Biochemist: The target is apolipoprotein D-like isoform X1 from Dysidea avara: MMMMARYCRLVSLLLAALVTRHVTAIDTVPQLNITQYLGTWYQVYGNLIVDEFTERHCKCVMAHYGALSNGSISVLNACRLKSPDGELNTIRGYAFRPDDKEQGKIEVVFGGKPIGGTNYWVVQLGPPTFNGTYYQYSVVTDPFSANLFVLARNVTEFKQKYDEDVTTILKQQGFTKFYNKPIETYQGNDCMYIKPF

The starting binder is this nanobody: QLQLVETGGGLVKPGGSLRLSCVVSGFTISSYAMAWVRQAPGKELEWVSTINEKRTKINYEDSVRGRFTISTDNAKNTLYLQMSSLKPEDTAVYYCARIQVDEGGFGFFLDPWGQGTQVTVSS

Folding the sequences together gives this model.
């Protein structure tokens, strides 16, 4: 059969690449220091499609990024299904930056081989602590602005210091459609987060 | 192998109706959330409608709410989009797609997609 039928996942990527904004793609951050990006992130906002339409109802969504010896990034994503102490759901993968000149465009791979295109676009990032040790928040989408997740090191601090400015910029960036608008992720004190072992 | 085939497009006058069909092989549509998306020439992709895995929740883009209806026939493994009160701005290639998710809860992607069917609304 035609390559398109056998490679439906590839066709989806090609159609997504063909569906470009006529004027411009969303701008990604010009600089991203990978070392300052590693560690644990908590999702402050996600999008409706994952939570409601796939019936995951993920609570306590978190990621852990580590360094690999070959310069890529280990990825562990996890959530609790339906409740803060619900069934743990995890996926492991890796990430890399294919073009060092496009620092905000990252490819994340879960199982198998690279798909040949970046799918993790950082469009807001900041601020490093004084001395630049770690970024405090990150806004991530894909090339088509279909996905959205907002990550923070500390959810309470993010809501106090950054939430209003970040969400104002999100509206300016076009995250206002039912499928990509920010939807708050539950991160209460009763969350049963994974441990690193 | 996975395949989605859209049919039912065509030329229709404003105010007219069409029913799009998406026949699926290689997976069972009742196990997945499904979507209709569309693209007019030179424009970004627009989500039209989404139906959840259990078929208990449906969403429509505001511009089509009340005019379009998404539905499924699980026995035929087919997704439908019934379109009525069609307007020139509904002119586009319409695609059906399966929604896949990151198991850790971070994102989704459309995989697979159909090849699309053209809908043209013109007087």
């Amino acid at each position: 059969m035609m390559m398109m039928a056998r490679y439906c996942r590839l066709v989806s990527l090609l159609l997504a690449a063909l569906v470009t904004r006529h004027v411009t793609a969303i701008d990604t951050v010009p600089q991203l220091n990978i070392t300052q990006y590693l560690g644990t992130w908590y999702q402050v906002y996600g999008n409706l499609i994952v939570d409601e339409f796939t019936e995951r109802h993920c609570k306590c969504v978190m990621a852990h990024y580590g360094a690999l010896s070959n310069g890529s990034i280990s990825v562990l994503n996890a959530c609790r299904l339906k409740s803060p102490d619900g069934e743990l759901n995890t996926i492991r993968g890796y990430a890399f930056r294919p073009d060092d000149k496009e620092q905000g465009k990252i490819e994340v791979v879960f199982g198998g081989k690279p798909i040949g295109g970046t799918n993790y676009w950082v469009v807001q990032l900041g601020p490093p602590t004084f001395n630049g040790t770690y970024y405090q928040y990150s806004v991530v989408t894909d090339p088509f602005s279909a996905n959205l997740f907002v990550l923070a090191r500390n959810v309470t601090e993010f809501k106090q210091k950054y939430d209003e400015d970040v969400t104002t910029i999100l509206k300016q960036q076009g995250f206002t459609k039912f499928y990509n608008k920010p939807i708050e992720t539950y991160q209460g004190n009763d969350c049963m987060y994974i441990k690193p072992f | 192998q996975l395949q989605l085939v859209e049919t039912g497009g065509g030329l229709v006058k404003p105010g007219g109706s069409l029913r799009l069909s998406c026949v699926v092989s290689g997976f069972t549509i009742s196990s997945y959330a499904m979507a209709w998306v569309r693209q007019a020439p030179g424009k970004e992709l627009e989500w039209v409608s989404t139906i959840n895995e259990k078929r208990t929740k449906i969403n429509y883009e505001d511009s089509v709410r009340g005019r379009f209806t998404i539905s499924t026939d699980n026995a035929k493994n087919t997704l439908y989009l019934q379109m009525s009160s069609l307007k020139p701005e509904d002119t586009a290639v319409y695609y059906c797609a399966r929604i896949q998710v990151d198991e850790g809860g971070f994102g989704f992607f459309l995989d697979p997609w159909g090849q699309g069917t053209q809908v043209t609304v013109s007087s």

Structural biologist: All structures and binding effects here are computed predictions, not measurements.

Biochemist: Numbering each chain sequentially, would I99H in CDR3 hurt the binder's grip?

Structural biologist: Yes, it is predicted to weaken binding. Ile99 rests against target Ile49, and a polar histidine may suit that greasy neighbour less well. The mutant has no reliable pose to confirm this.

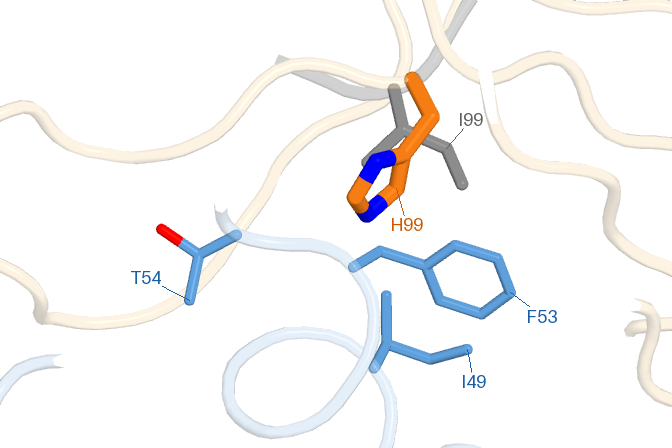
I99H near target Ile49, Phe53 and Thr54, with the old side chain gray, the new one orange and target residues blue. These views use one predicted model apiece and draw its polar contacts as dashes; the discussion ignores those that don't recur across predictions.

Biochemist: Does the I99R mutant hold on as well as the starting design?

Structural biologist: No, it is expected to hold less well. Its placement is also uncertain, but a charge beside target Ile49 is plausibly unwelcome. Ile99 stays.

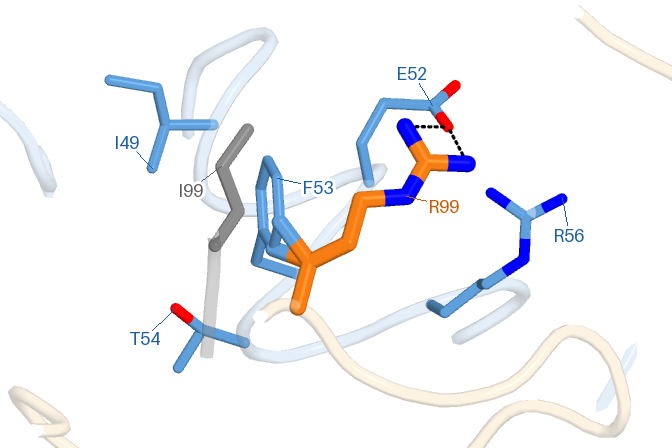
I99R with target Ile49, Glu52, Phe53 and Arg56.

Biochemist: Is N59Y in CDR2 bad news for binding?

Structural biologist: No, the prediction is neutral. Tyrosine lies against target Phe53 and Phe178, as asparagine does. New contacts elsewhere, with target Phe144 and Gln43, bring no net benefit, so Asn59 remains.

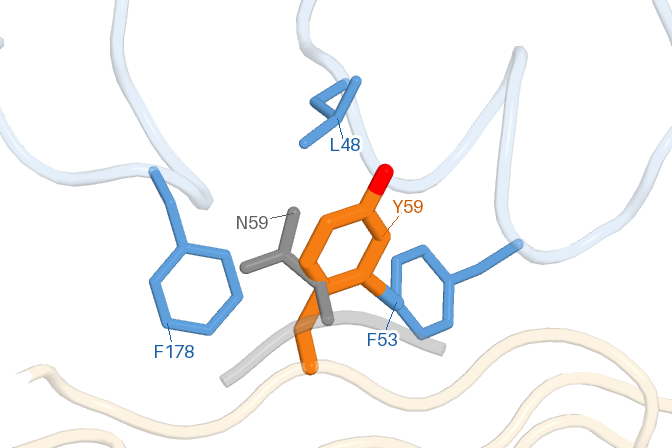
N59Y with target Leu48, Phe53 and Phe178.

Biochemist: Rank L110R in CDR3 against the working design: which binds more strongly?

Structural biologist: Neither; they look equivalent in the prediction. Leu110 has no lasting partner, and arginine only grazes target Ile115. The binder gains packing on target Phe144 and Ile91, while its Glu103 loses a salt bridge to target Arg56. Leu110 stays.

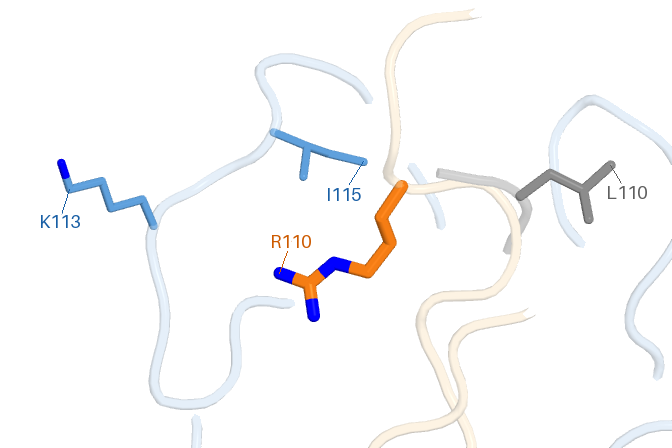
L110R near target Lys113 and Ile115, with the old binder laid onto the new pose.

Biochemist: Judge T50Y in CDR2: does binding drop?

Structural biologist: No, predicted binding climbs, and this becomes the working design. Thr50 touches target Phe53, whereas tyrosine reaches target Ile49 and Phe178 and hydrogen-bonds to Glu52. A ring with a polar tip seems well matched to that mixed surface. The pose shifts, giving up the salt bridge from binder Lys57 to target Glu52 but adding a backbone hydrogen bond from binder Gly104 to target Asn89.

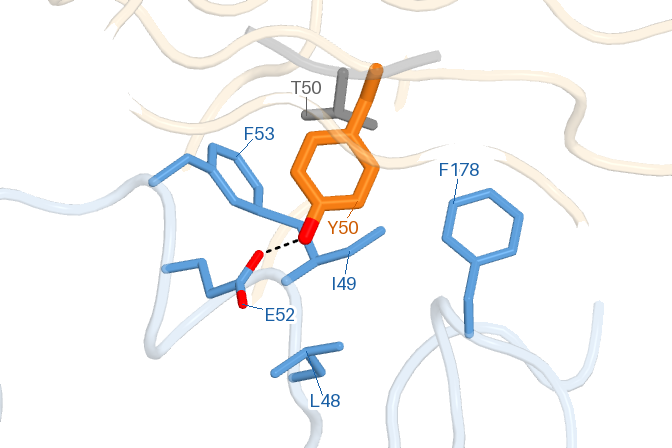
T50Y with target Ile49, Glu52, Phe53 and Phe178.

Biochemist: Would F106S in CDR3 loosen the grip?

Structural biologist: Yes, modelled binding weakens greatly. Phe106 nestles among target Val61, Asn77, Ala78, Cys79 and Ile91. Serine instead hydrogen-bonds to target Gln43 in a shifted pose, probably poor compensation for a ring covering a largely nonpolar patch.

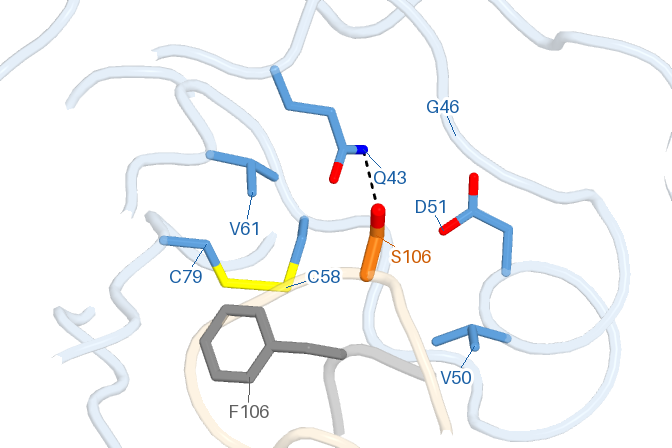
F106S with target Gln43, Val50, Val61 and Cys79.

Biochemist: With G104P in the same loop, does the binder hold on as well as before?

Structural biologist: No, its predicted hold is weaker. Both residues make a backbone hydrogen bond to target Asn89, so the contacts don't explain the loss. Proline may restrict a turn that needs glycine's freedom.

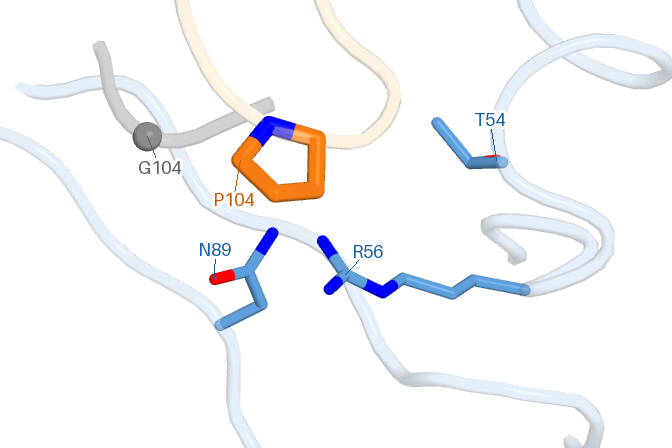
G104P near target Thr54, Arg56 and Asn89, with the old binder laid onto the new pose.

Biochemist: Frankly, is I99W bad news?

Structural biologist: Yes, computed binding suffers. In the working design, Ile99 now leans on target Phe53. Tryptophan touches both that residue and target Ile49, but binder Phe108 loses its contact with Phe53. The larger ring may crowd its neighbours.

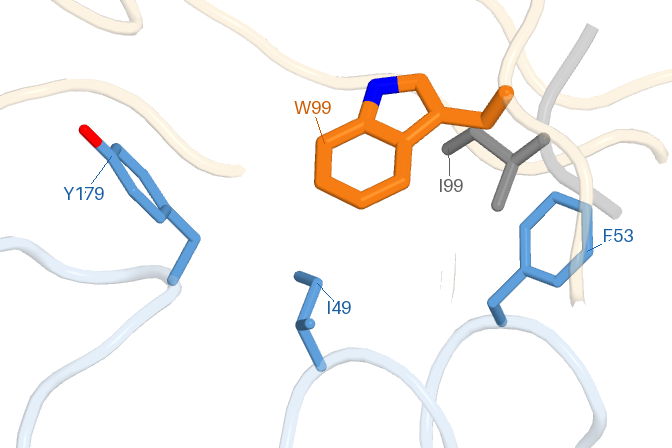
I99W with target Ile49, Phe53 and Tyr179.

Biochemist: Which binds more strongly, the CDR3 mutant F108G or the working design?

Structural biologist: The working design, by a wide predicted margin. Phe108 sits against target Ile49, Val50, Phe53, Ala146 and Asn147, and its backbone hydrogen-bonds to Asn147. The glycine mutant cannot be placed with confidence, which fits the loss of a hydrophobic anchor.

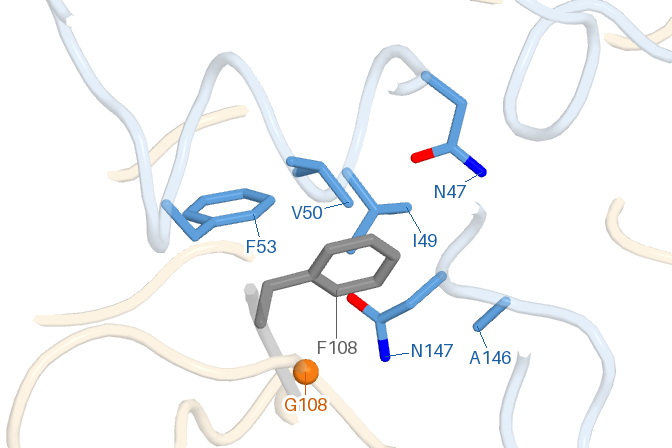
F108G with target Ile49, Val50, Phe53, Ala146 and Asn147.

Biochemist: Judge F109T next door: does binding fall?

Structural biologist: No, it is predicted to rise, and the replacement is carried forward. Neither residue touches the target consistently, so the benefit is presumably indirect. Binder Leu45 gains contact with target Phe144 while binder Phe108 leaves target Phe53, which doesn't clearly explain the gain.

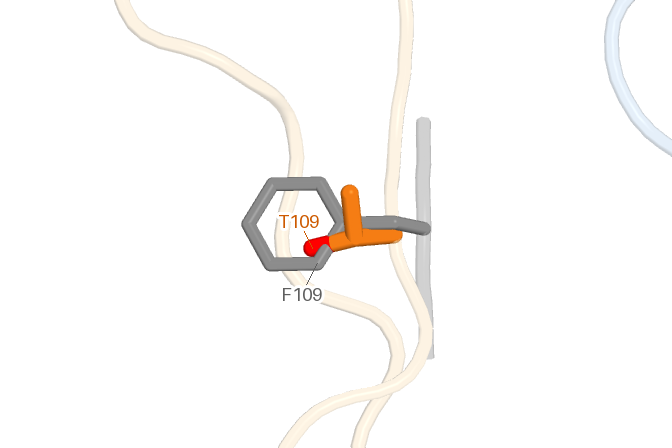
F109T, with no target residue close enough to draw.

Biochemist: Would G105S, also in CDR3, hurt the grip?

Structural biologist: Yes, severely, according to the prediction. Gly105 just brushes target Val50, Thr54 and Arg56. The mutant has no dependable pose, so I can only suggest that the available space or the loop's shape disfavors a side chain.

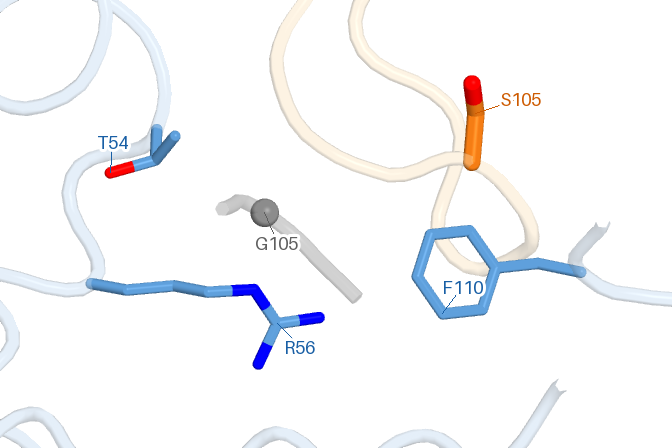
G105S near target Thr54, Arg56 and Phe110, with the mutant laid onto the earlier design's pose.

Biochemist: Does the F108R mutant still hold on as well?

Structural biologist: No, it is expected to hold far less well. The pose shifts, and arginine keeps target Ile49 but loses Val50, Ala146 and Asn147, including the backbone hydrogen bond. Taken with glycine, this suggests that the site needs bulk that is also hydrophobic.

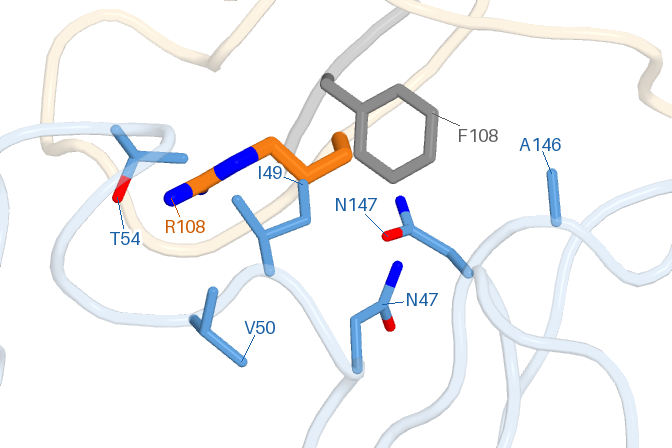
F108R with target Ile49, Val50, Ala146 and Asn147.

Biochemist: Is I58K in CDR2 bad news?

Structural biologist: No, predicted binding is about the same. Neither side chain has a steady target partner. Nearby binder Asn52 and Thr56 gain hydrogen bonds to target Glu55, while binder Leu45 loses target Phe144. The working design keeps Ile58.

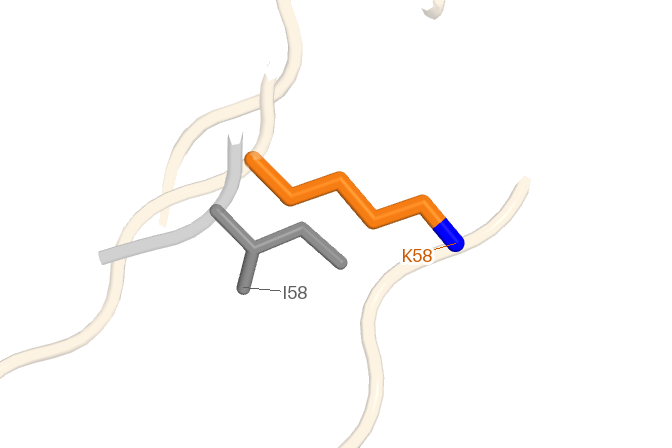
I58K, with no target residue near enough to show.

Biochemist: Rank A33G in CDR1 against the working design.

Structural biologist: The mutant appears stronger in the prediction and becomes the working design. Ala33 presses on target Phe53, which glycine only skims. Binder Asn52 gains a hydrogen bond to the backbone of target Glu52, though binder Phe108 loses target Val50. Removing the methyl group may let CDR2 settle more favorably.

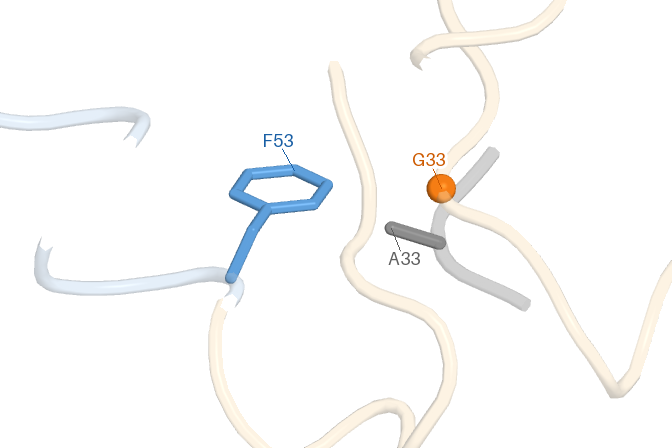
A33G with target Phe53.

Biochemist: Judge Y50F: does binding drop?

Structural biologist: Yes, computed binding drops sharply. Phenylalanine keeps tyrosine's contacts with target Ile49, Phe53, Phe178 and Tyr179, but loses the packing and hydrogen bond with Glu52. With an aromatic ring in this spot, the hydroxyl appears important.

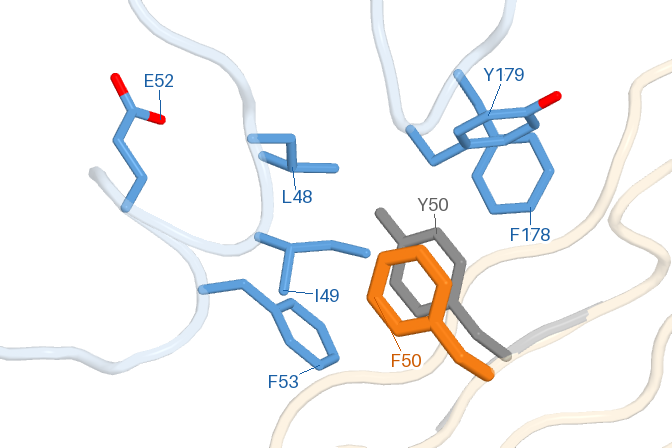
Y50F with target Ile49, Glu52, Phe53, Phe178 and Tyr179.

Biochemist: Would Y50I hurt the grip?

Structural biologist: No, binding is predicted to hold steady. Isoleucine retains only target Phe53 and Phe178, but the pose shifts: binder Asn52 now hydrogen-bonds to the backbone of target Phe53, and binder Thr56 and Lys57 engage target Glu55. So the hydroxyl is dispensable here, perhaps because a smaller side chain permits a different fit. Tyr50 stays.

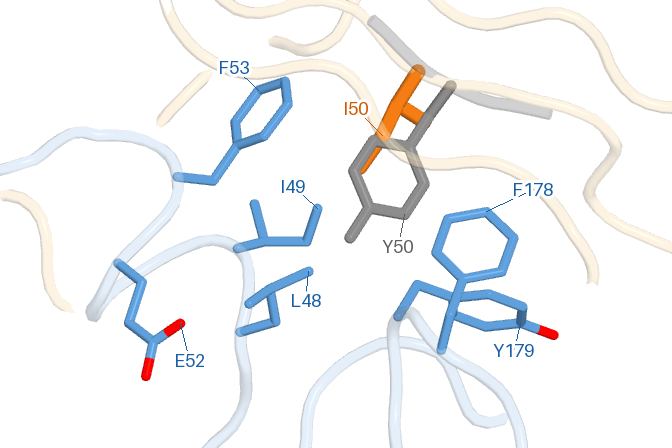
Y50I with target Ile49, Glu52, Phe53, Phe178 and Tyr179.

Biochemist: Which design ranks highest overall?

Structural biologist: T50Y+F109T+A33G, which has a confidently modelled interface and is predicted to bind far better than the start. Its sequence is: QLQLVETGGGLVKPGGSLRLSCVVSGFTISSYGMAWVRQAPGKELEWVSYINEKRTKINYEDSVRGRFTISTDNAKNTLYLQMSSLKPEDTAVYYCARIQVDEGGFGFTLDPWGQGTQVTVSS

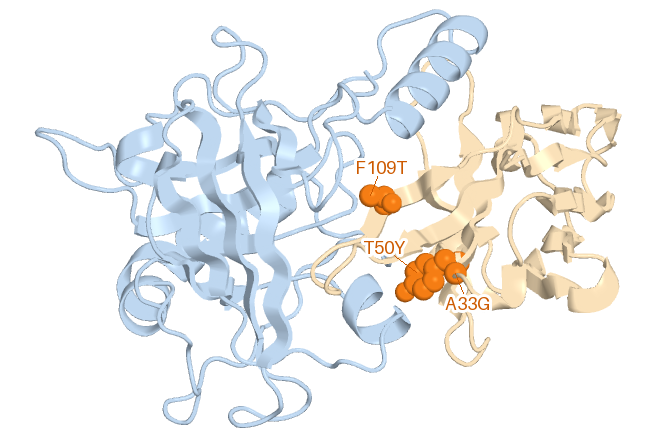
The whole final complex, with the target pale blue, the binder pale orange and side chains that differ from the start as orange spheres.

Biochemist: What does this target want from a binder?

Structural biologist: The predictions favor hydrophobic rings in CDR3: Phe106 against the target patch around Val61, Cys79 and Ile91, and Phe108 against target Ile49, Ala146 and Asn147. They favor glycine at binder positions 104 and 105, and a medium-sized nonpolar Ile99 beside target Phe53.

At binder position 50, tyrosine joins framework Trp47 on target Ile49, Phe178 and Tyr179 while bonding to Glu52, although isoleucine does about as well in another pose. Glycine is preferred to alanine at binder position 33, and threonine to phenylalanine at 109.

They argue against serine at 106, glycine or arginine at 108, proline at 104, serine at 105, phenylalanine at 50, and polar, charged or oversized replacements at 99. Extra contacts alone are a poor guide, since several mutants gain them without improving predicted binding.